Improving a minibinder against a DUF488 domain-containing protein

The target is a DUF488 domain-containing protein.

Target sequence: MKLFTIGYEAATQGDVIGRLKAAGVETLVDVRAVAASRRAGFSKTLLGQSLNAEGIEYRHLRALGTPKAGREAAKKGYIREMRAIFADHLAEPASQLQLAELRALAADRRVALLCFEADHAGCHRAVLAEQLAAEDGFEVVNL

Starting binder sequence: QKKVKKKAKKKAKIFAKEFVKKNPDIDKAKVEKVAEVYLKVALDPKKSKKRRKQAVKILMRLLKSKSPKLIKMVNKIKKQIQ

Predicted complex (target, then binder):
């Protein structure tokens, strides 16, 4: 049972969609706290429309995004601090609900987690992927 | 199958009602939908014991607000998985 991750930092929308199709991803789960983007095609509405046109479902699970303080820590390269902030955020009821929703999706279909960073190790999506691998037995594939 | 779906829907409504009492900013309909998914697994004797126990674990994590009514309900389900 595979769980995919993908970042768009160095990619066009077409590149991202192409990778998702090649991996057979059925649902892209956007885990950005802020889904408005100055990168062409990566705002929530435009990305969702393009994915739906290719038969890929789009879901935005905003409560699985890193709070502002964690995003600021990541920009400075303080990855350990970002992970600690995100872990505290995940304990919140809204985040736990969306984490439960993500588990249900990933158990039923091929899911990819989307955030900005090209390198998954610098992104909170790695924390989500590690937790699902350890607890649910997913094999993580970073696209 | 049909019995499990009906029981899961009933218990999901109870779960959502109690959950939002402690978390009023969270959409009750969303809680109900998510809870129903895990209750369908937890209550289904055709699912493996491992999958049913995992579903109970997830339901218990959602109970951080410590609703005594929901804790009692989920613990009763947990005992039935033996």
């Amino acid at each position: 049972m595979k769980l995919f991750t993908i970042g768009y930092e160095a990619a066009t929308q077409g590149d991202v969609i192409g990778r998702l199709k090649a991996a057979g991803v059925e649902t892209l789960v956007d885990v950005r706290a802020v889904a408005a983007s100055r990168r062409a095609g990566f705002s929530k509405t435009l990305l969702g429309q393009s994915l739906n046109a290719e038969g890929i479902e789009y879901r935005h699970l905003r409560a699985l995004g890193t709070p502002k303080a964690g995003r600021e820590a990541a920009k400075k390269g303080y990855i350990r601090e970002m992970r600690a902030i995100f872990a505290d955020h995940l304990a919140e009821p809204a985040s736990q609900l969306q984490l439960a929703e993500l588990r249900a999706l990933a158990a039923d279909r091929r899911v990819a987690l989307l955030c900005f960073e090209a390198d998954h190790a610098g992104c909170h999506r790695a924390v989500l992927a590690e937790q699902l691998a350890a607890e649910d037995g997913f094999e993580v594939v970073n696209l | 199958q049909k019995k499990v779906k009906k029981k899961a829907k009933k218990k999901a409504k109870i779960f959502a009602k109690e959950f939002v009492k402690k978390n009023p900013d969270i959409d009750k309909a969303k809680v109900e939908k998510v809870a129903e998914v895990y209750l369908k697994v937890a209550l289904d004797p055709k699912k493996s014991k491992k999958r049913r126990k995992q579903a109970v674990k997830i339901l218990m994590r959602l109970l951080k607000s410590k609703s005594p009514k929901l804790i009692k309900m989920v613990n009763k389900i947990k005992k039935q998985i033996q």

Every structure here is modelled, and every verdict on binding is a prediction drawn from those models, not a measurement.

1. The starting binder is our first template, the design that a mutant is built on and compared with. Y38W replaces its helix 2 tyrosine, which rests against target Ala100 and Ala104 and hydrogen-bonds to their backbone. The predicted binding call for Y38W is a gain. Trp38 keeps the bond to Ala100 and lies against target Arg103 and Ala104. Small alanines leave a helix surface open, and the broader indole probably covers it well enough to repay the lost hydrogen bond. This mutant becomes the template.

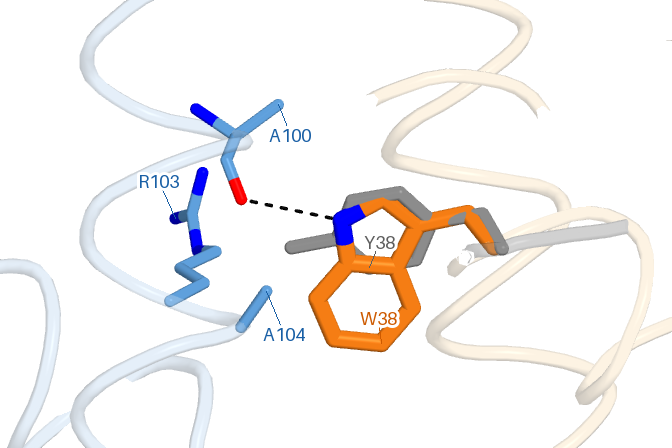
Y38W beside target Ala100, Arg103 and Ala104, with the old side chain gray, the new one orange and target residues blue. Only one of the repeated predictions is pictured each time, with dashes for its possible hydrogen bonds; a bond that most other predictions lack is treated as absent in the text.

2. N23Y changes a binder loop asparagine that touches target Pro93. If it is introduced, the predicted verdict for binding is little or no change. Tyr23 meets the same proline and finds no further partner, which may be why the ring adds so little. The template keeps Asn23.

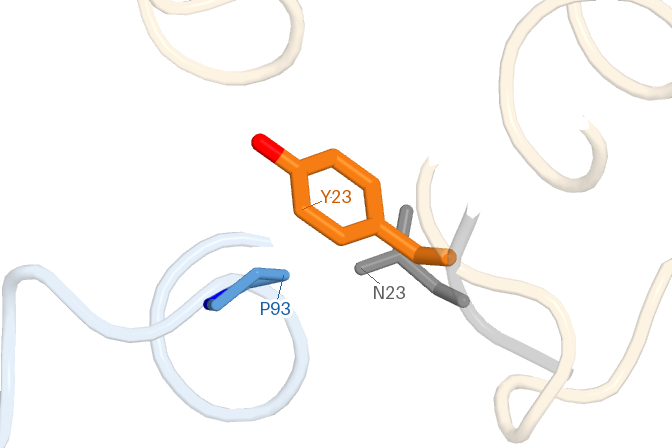
N23Y beside target Pro93.

3. This mutant combines K30R, V37I and Q82L. On binder helix 2, Lys30 only grazes target Leu97 and Val37 just reaches target Ala104, while the terminal Gln82 has no lasting contact. With all three in place, binding rises, per the model. Arg30 lies along target Leu97 and Gln98 and forms a salt bridge with Glu101, Ile37 settles onto Ala104, and Leu82 stays off the interface. Longer reach from helix 2 is a plausible cause, though no single substitution can take the credit. All three enter the template.

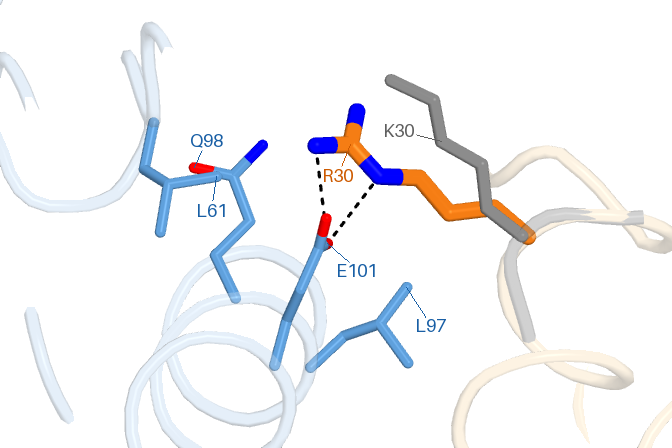
K30R with target Leu61, Leu97, Gln98 and Glu101.

4. Next come E36A and Q54L. Binder Glu36 on helix 2 has no stable partner on the target, while Gln54 on helix 3 hydrogen-bonds to target Asp136. The computed result for the pair is tighter binding. Ala36 makes no steady contact either, and Leu54 rests against Asp136 with no hydrogen bond. An exposed hydrogen bond competes with water, so nonpolar packing may be worth more here, although alanine could also help by stabilizing its helix. Both are carried forward.

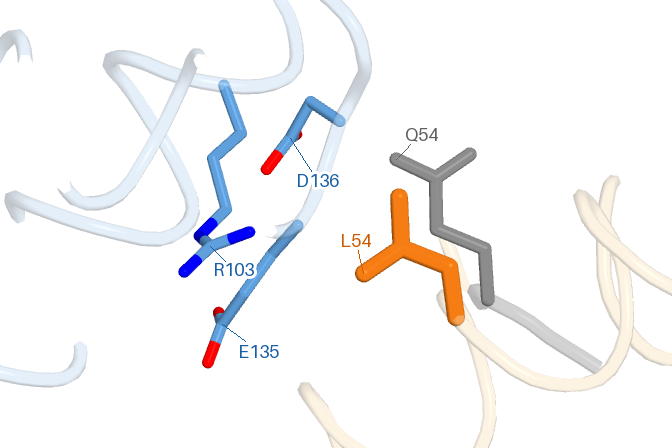
Q54L with target Arg103, Glu135 and Asp136.

5. N23Y returns, now with L62I and K64G. Binder Asn23 touches target Pro93, Leu62 on helix 3 sits against target Gln96 and Leu97, and the loop residue Lys64 has no steady contact. Applied to the template, the set is predicted to favor binding. Tyr23 and Ile62 keep the same partners, Gly64 gains none, and binder Leu54 now also reaches target Glu135. Since N23Y alone was neutral, a subtle change in fit from the branched isoleucine or the flexible glycine is possible, but the contacts do not settle it. The template takes all three.

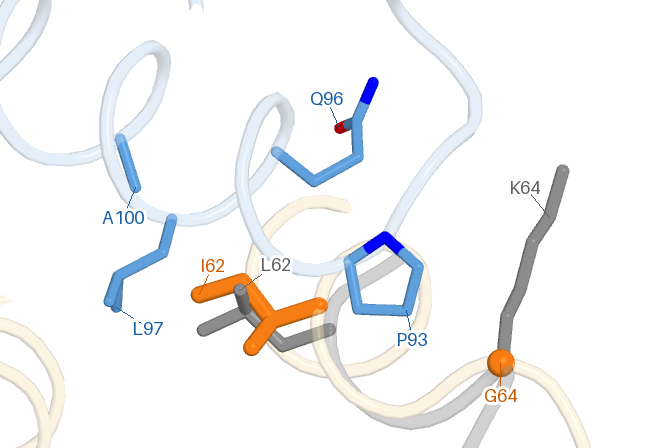
L62I and K64G with target Pro93, Gln96, Leu97 and Ala100.

6. W38D puts an aspartate in place of the indole that covers target Arg103 and Ala104 and bonds to the Ala100 backbone. In this variant, predicted recognition of the target is far poorer than in the template. Asp38 hardly reaches Ala100, and binder Arg30, Val34 and Ile37 lose their respective contacts with target Gln98, Ala100 and Ala104. A short, charged side chain is a poor match for alanines, and the wider losses suggest that Trp38 helps seat all of helix 2. The template is unchanged.

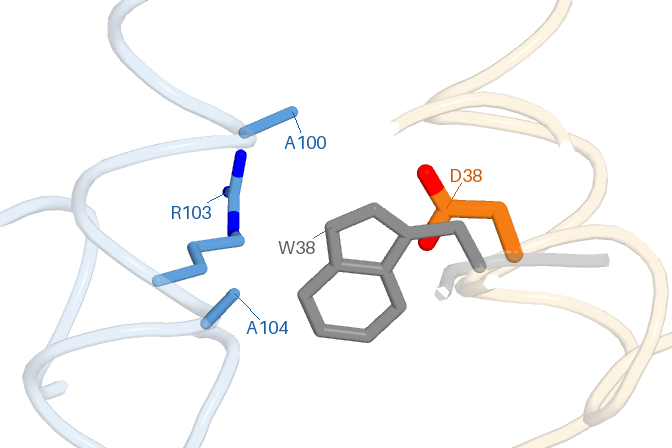
W38D with target Ala100, Arg103 and Ala104.

7. R30T, V34M and I62S alter binder residues that all touch target Leu97. Arg30 also meets target Gln98 and Glu101, Val34 on helix 2 meets Ala100 and Glu101, and Ile62 meets Gln96. The predicted binding call for this trio is a large loss. The model cannot place the mutant reliably, so there are no new contacts to read. Disrupting the nonpolar cover around Leu97 is a reasonable guess at the cause. None is kept.

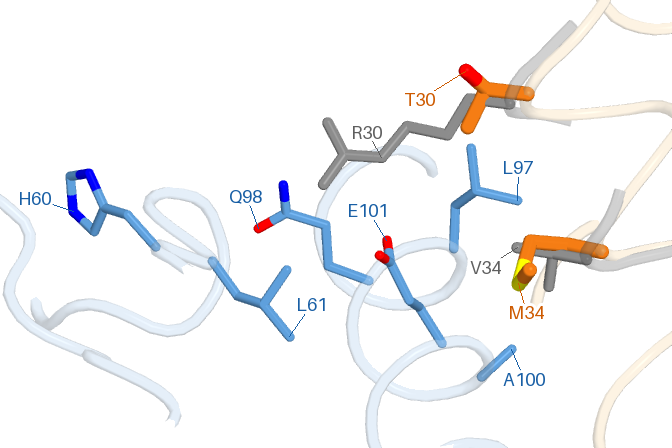
V34M and R30T near target Leu97, Gln98, Ala100 and Glu101.

8. This mutant carries Y23F, R51D and L54F. Binder Tyr23 touches target Pro93, Arg51 on helix 3 forms a salt bridge with target Asp136, and Leu54 lies against Glu135 and Asp136. If these substitutions are introduced, the expected verdict for binding is impairment. Phe23 stays on Pro93, Phe54 contacts target Arg103 and Asp136, and binder Ile62 picks up target Ala100, but Asp51 has no steady partner. Losing the salt bridge and bringing a negative charge toward an acidic patch is a likely cause, though it is not tested alone. The template stands.

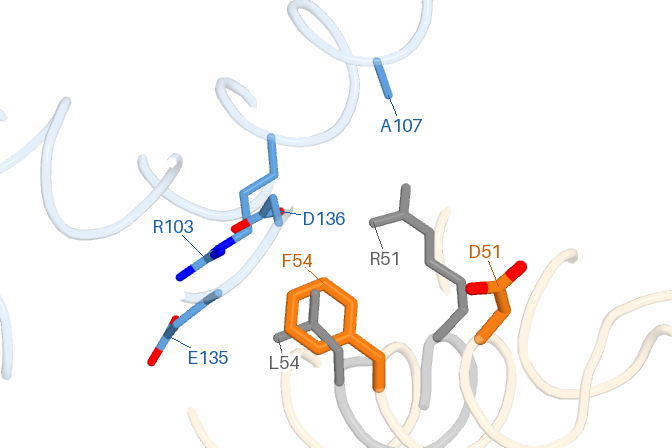
L54F and R51D with target Arg103, Ala107, Glu135 and Asp136.

9. W38Y is paired with I62W. In the template, Trp38 engages target Ala100, Arg103 and Ala104, and Ile62 rests on target Gln96 and Leu97. The computed result is much weaker binding. Tyr38 bonds to the backbone of both alanines but leaves Arg103, while Trp62 adds contact with Ala100 and a bond to the Gln96 backbone. Binder Lys57 gains a salt bridge to target Glu135, yet Arg30, Leu54 and Ile58 lose their packing against target Gln98, Glu135 and Ala100, respectively. The bulky Trp62 may displace its neighbors, on top of the cost of undoing Y38W. Both substitutions are dropped.

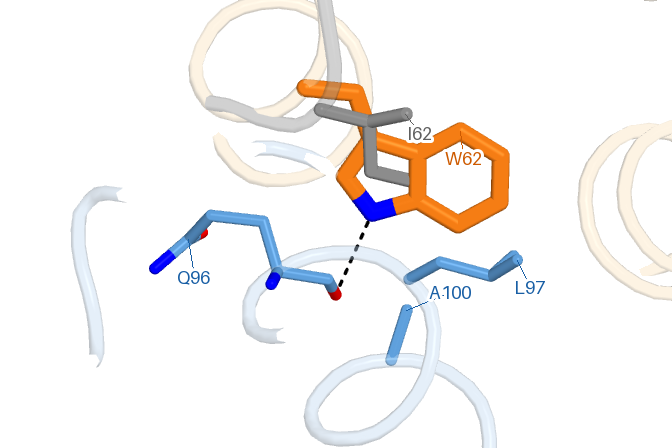
I62W with target Gln96, Leu97 and Ala100.

10. F19W, R51W and L54V come together. Phe19 on binder helix 1 touches target Pro93, Arg51 pairs with target Asp136, and Leu54 leans on Glu135 and Asp136. With these changes, binding drops sharply, per the model. Trp19 stays on Pro93, Trp51 trades the salt bridge for contact with target Ala107, and Val54 only brushes Asp136. Binder Ile62 also gains target Ala100 while losing Gln96. The likeliest reading is that helix 3 loses both its charge pairing and its reach at the acidic patch. The template is retained.

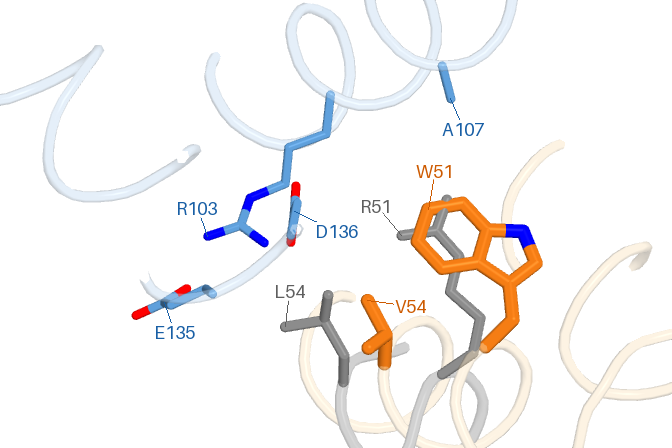
L54V and R51W with target Arg103, Ala107, Glu135 and Asp136.

11. L54S, R61M and I62M all fall on binder helix 3. Leu54 contacts target Glu135 and Asp136, and Ile62 contacts target Gln96 and Leu97. Arg61 touches Gln96 and forms a salt bridge with Glu135, close to the positive charge of target Arg103. Applied to the template, the set is predicted to strongly disfavor binding. Ser54 loses steady contact, Met61 makes only glancing ones, Met62 shifts to target Ala100, and binder Phe19 leaves target Pro93. Any relief from repulsion by Arg103 seems outweighed by the lost salt bridge and packing. Nothing is carried forward.

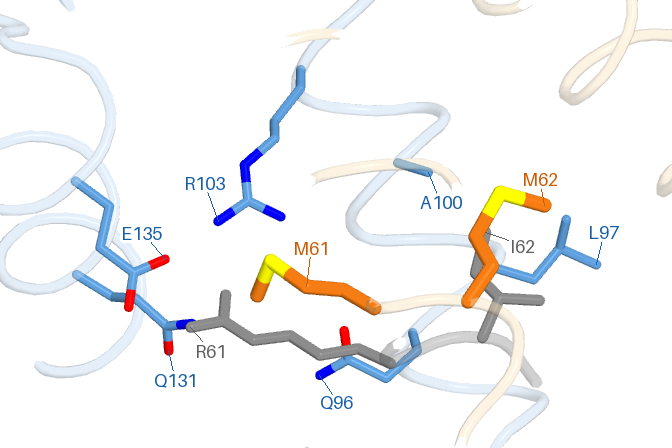
R61M and I62M with target Gln96, Leu97, Ala100, Arg103, Gln131 and Glu135.

12. Now take I26F, R30K and W38I. The binder's loop residue Ile26 touches target Ala94, Arg30 spans target Leu97, Gln98 and Glu101, and Trp38 engages Ala100, Arg103 and Ala104. In this variant, modelled recognition is far poorer than in the template. Phe26 spreads onto target Pro93 and Leu97, but Lys30 has no stable contact and Ile38 touches only Ala100, without the hydrogen bond. Binder Val34 and Ile58 come away from Ala100, and Leu54 from target Asp136. Removal of the indole is the leading suspect, given the result for W38D. The template stays as it is.

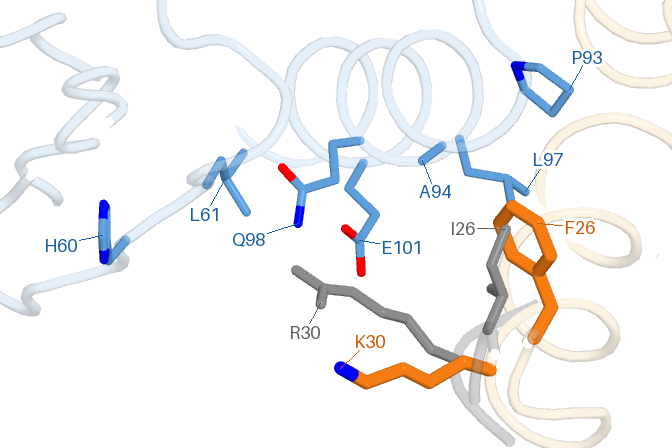
I26F and R30K near target Pro93, Ala94, Leu97, Gln98 and Glu101.

13. R30K is now combined with F19L. Binder Phe19 rests on target Pro93, and Arg30 lies along target Leu97 and Gln98 while pairing with Glu101. The predicted binding call is essentially no change. Leu19 loses the proline, but Lys30 keeps Leu97 and the salt bridge, and binder Ile26 moves from target Ala94 to Leu97. Lysine can apparently stand in for arginine in this setting, and the ring at position 19 seems dispensable. The template keeps Phe19 and Arg30.

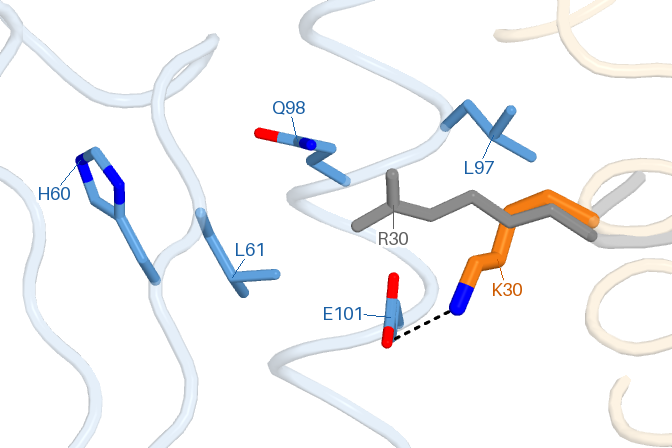
R30K near target Leu97, Gln98 and Glu101.

14. R51Y, R61Y and I62N return to binder helix 3. Arg51 and Arg61 form salt bridges with target Asp136 and Glu135, respectively, and Ile62 sits on target Gln96 and Leu97. If all three are introduced, the predicted verdict is severe impairment. Tyr51 merely skims target Ala107 and Tyr61 skims Gln96, while Asn62 hydrogen-bonds to Gln96 and target Arg103. Binder Leu63 moves onto target Leu97 and Ala100, but Phe19 loses Pro93 and Leu54 loses Glu135. The new contacts probably cannot replace the salt bridges and the isoleucine's packing. The mutant is set aside.

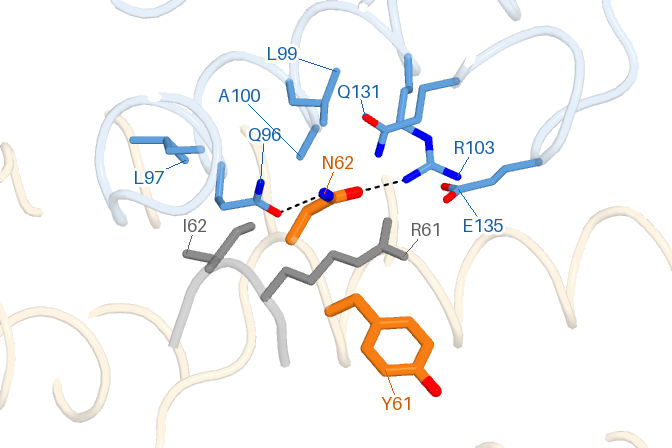
I62N and R61Y near target Gln96, Leu97, Ala100, Arg103 and Glu135.

15. This mutant carries F19W, V34E and W38L. Binder Phe19 touches target Pro93, Val34 sits among target Leu97, Ala100 and Glu101, and Trp38 engages Ala100, Arg103 and Ala104. The computed result is much weaker binding, and no trustworthy bound arrangement emerges. Judging from the template, Glu34 would bring a charge onto a nonpolar surface beside the like-charged Glu101, and Leu38 would lack the indole's breadth and hydrogen bond. Either could contribute. The template is unchanged.

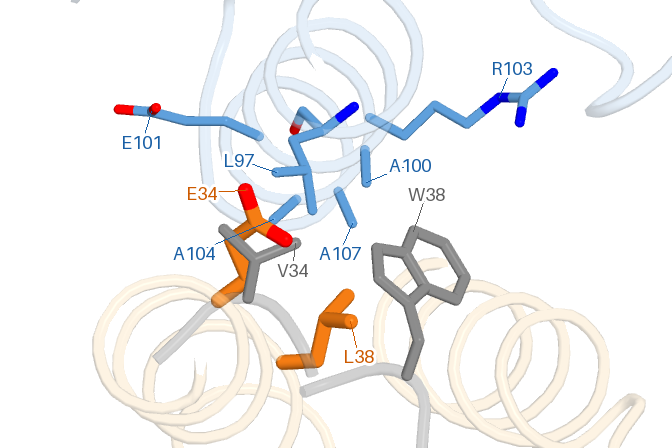
V34E and W38L near target Leu97, Ala100, Glu101, Arg103 and Ala104.

16. L54Q is paired with Q80K. Binder Leu54 lies against target Glu135 and Asp136, while Gln80 on helix 4 has no lasting target contact. With this pair, binding drops, per the model. Gln54 hydrogen-bonds to Asp136 and the Glu135 backbone, and Lys80 stays off the interface. Together with mutant 4, this suggests that leucine's packing serves better than glutamine's hydrogen bonds, although each comparison includes a second substitution. Neither change is adopted.

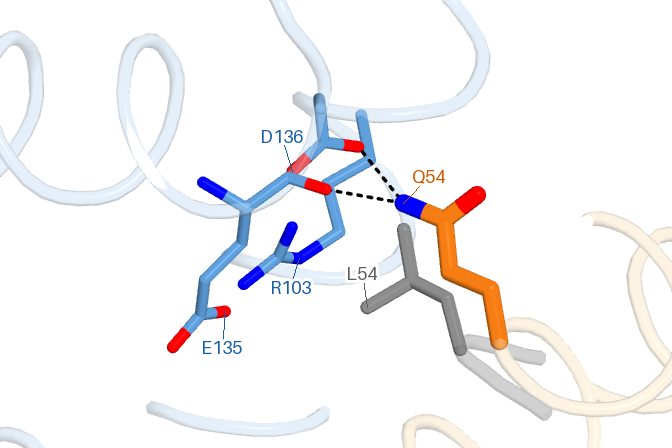
L54Q with target Arg103, Glu135 and Asp136.

The best design overall is the template established by mutant 5. It carries N23Y, K30R, E36A, V37I, Y38W, Q54L, L62I, K64G and Q82L. It is predicted to bind far better than the starting binder, and its interface is modelled with confidence.

Final binder sequence: QKKVKKKAKKKAKIFAKEFVKKYPDIDKARVEKVAAIWLKVALDPKKSKKRRKLAVKILMRILGSKSPKLIKMVNKIKKQIL

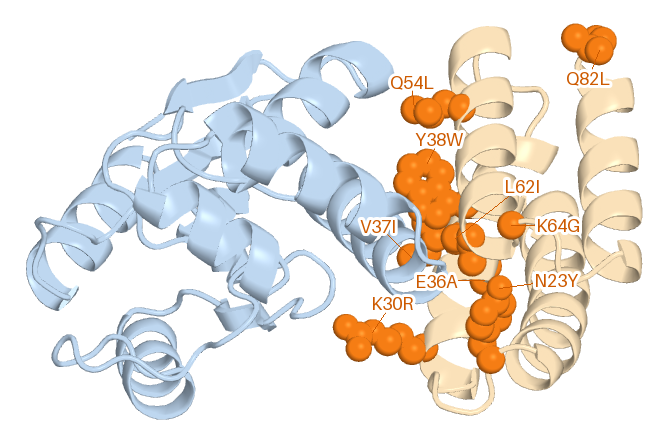
The whole final complex, with the target pale blue, the binder pale orange and side chains that differ from the start shown as orange spheres.

The predictions favor a binder that lays nonpolar side chains along the target helix bearing Leu97, Ala100 and Ala104, with positive charges facing the nearby acids. The clearest preference is for tryptophan at binder position 38, where it offers both a broad surface and a hydrogen bond to the target backbone. Medium-sized aliphatic residues complete the binder's central patch: Val31, Val34, Ile37, Ile58 and Ile62. Around it, the models favor arginine or lysine at binder position 30 for target Glu101, arginines at 51 and 61 for target Asp136 and Glu135, and leucine at 54 against that same acidic pair. These preferences rest on combined substitutions and are less certain. Binder positions 19 and 23, beside target Pro93, appear more tolerant.

The predictions argue against a small or acidic residue at binder position 38. More tentatively, they disfavor giving up the helix 3 salt bridges, putting methionine or glutamate at 34, placing a polar or very bulky residue at 62, and making 54 shorter or polar. Extra hydrogen bonds are a poor guide on this target, since several mutants gain them while losing packing or charge pairing and are predicted to bind worse.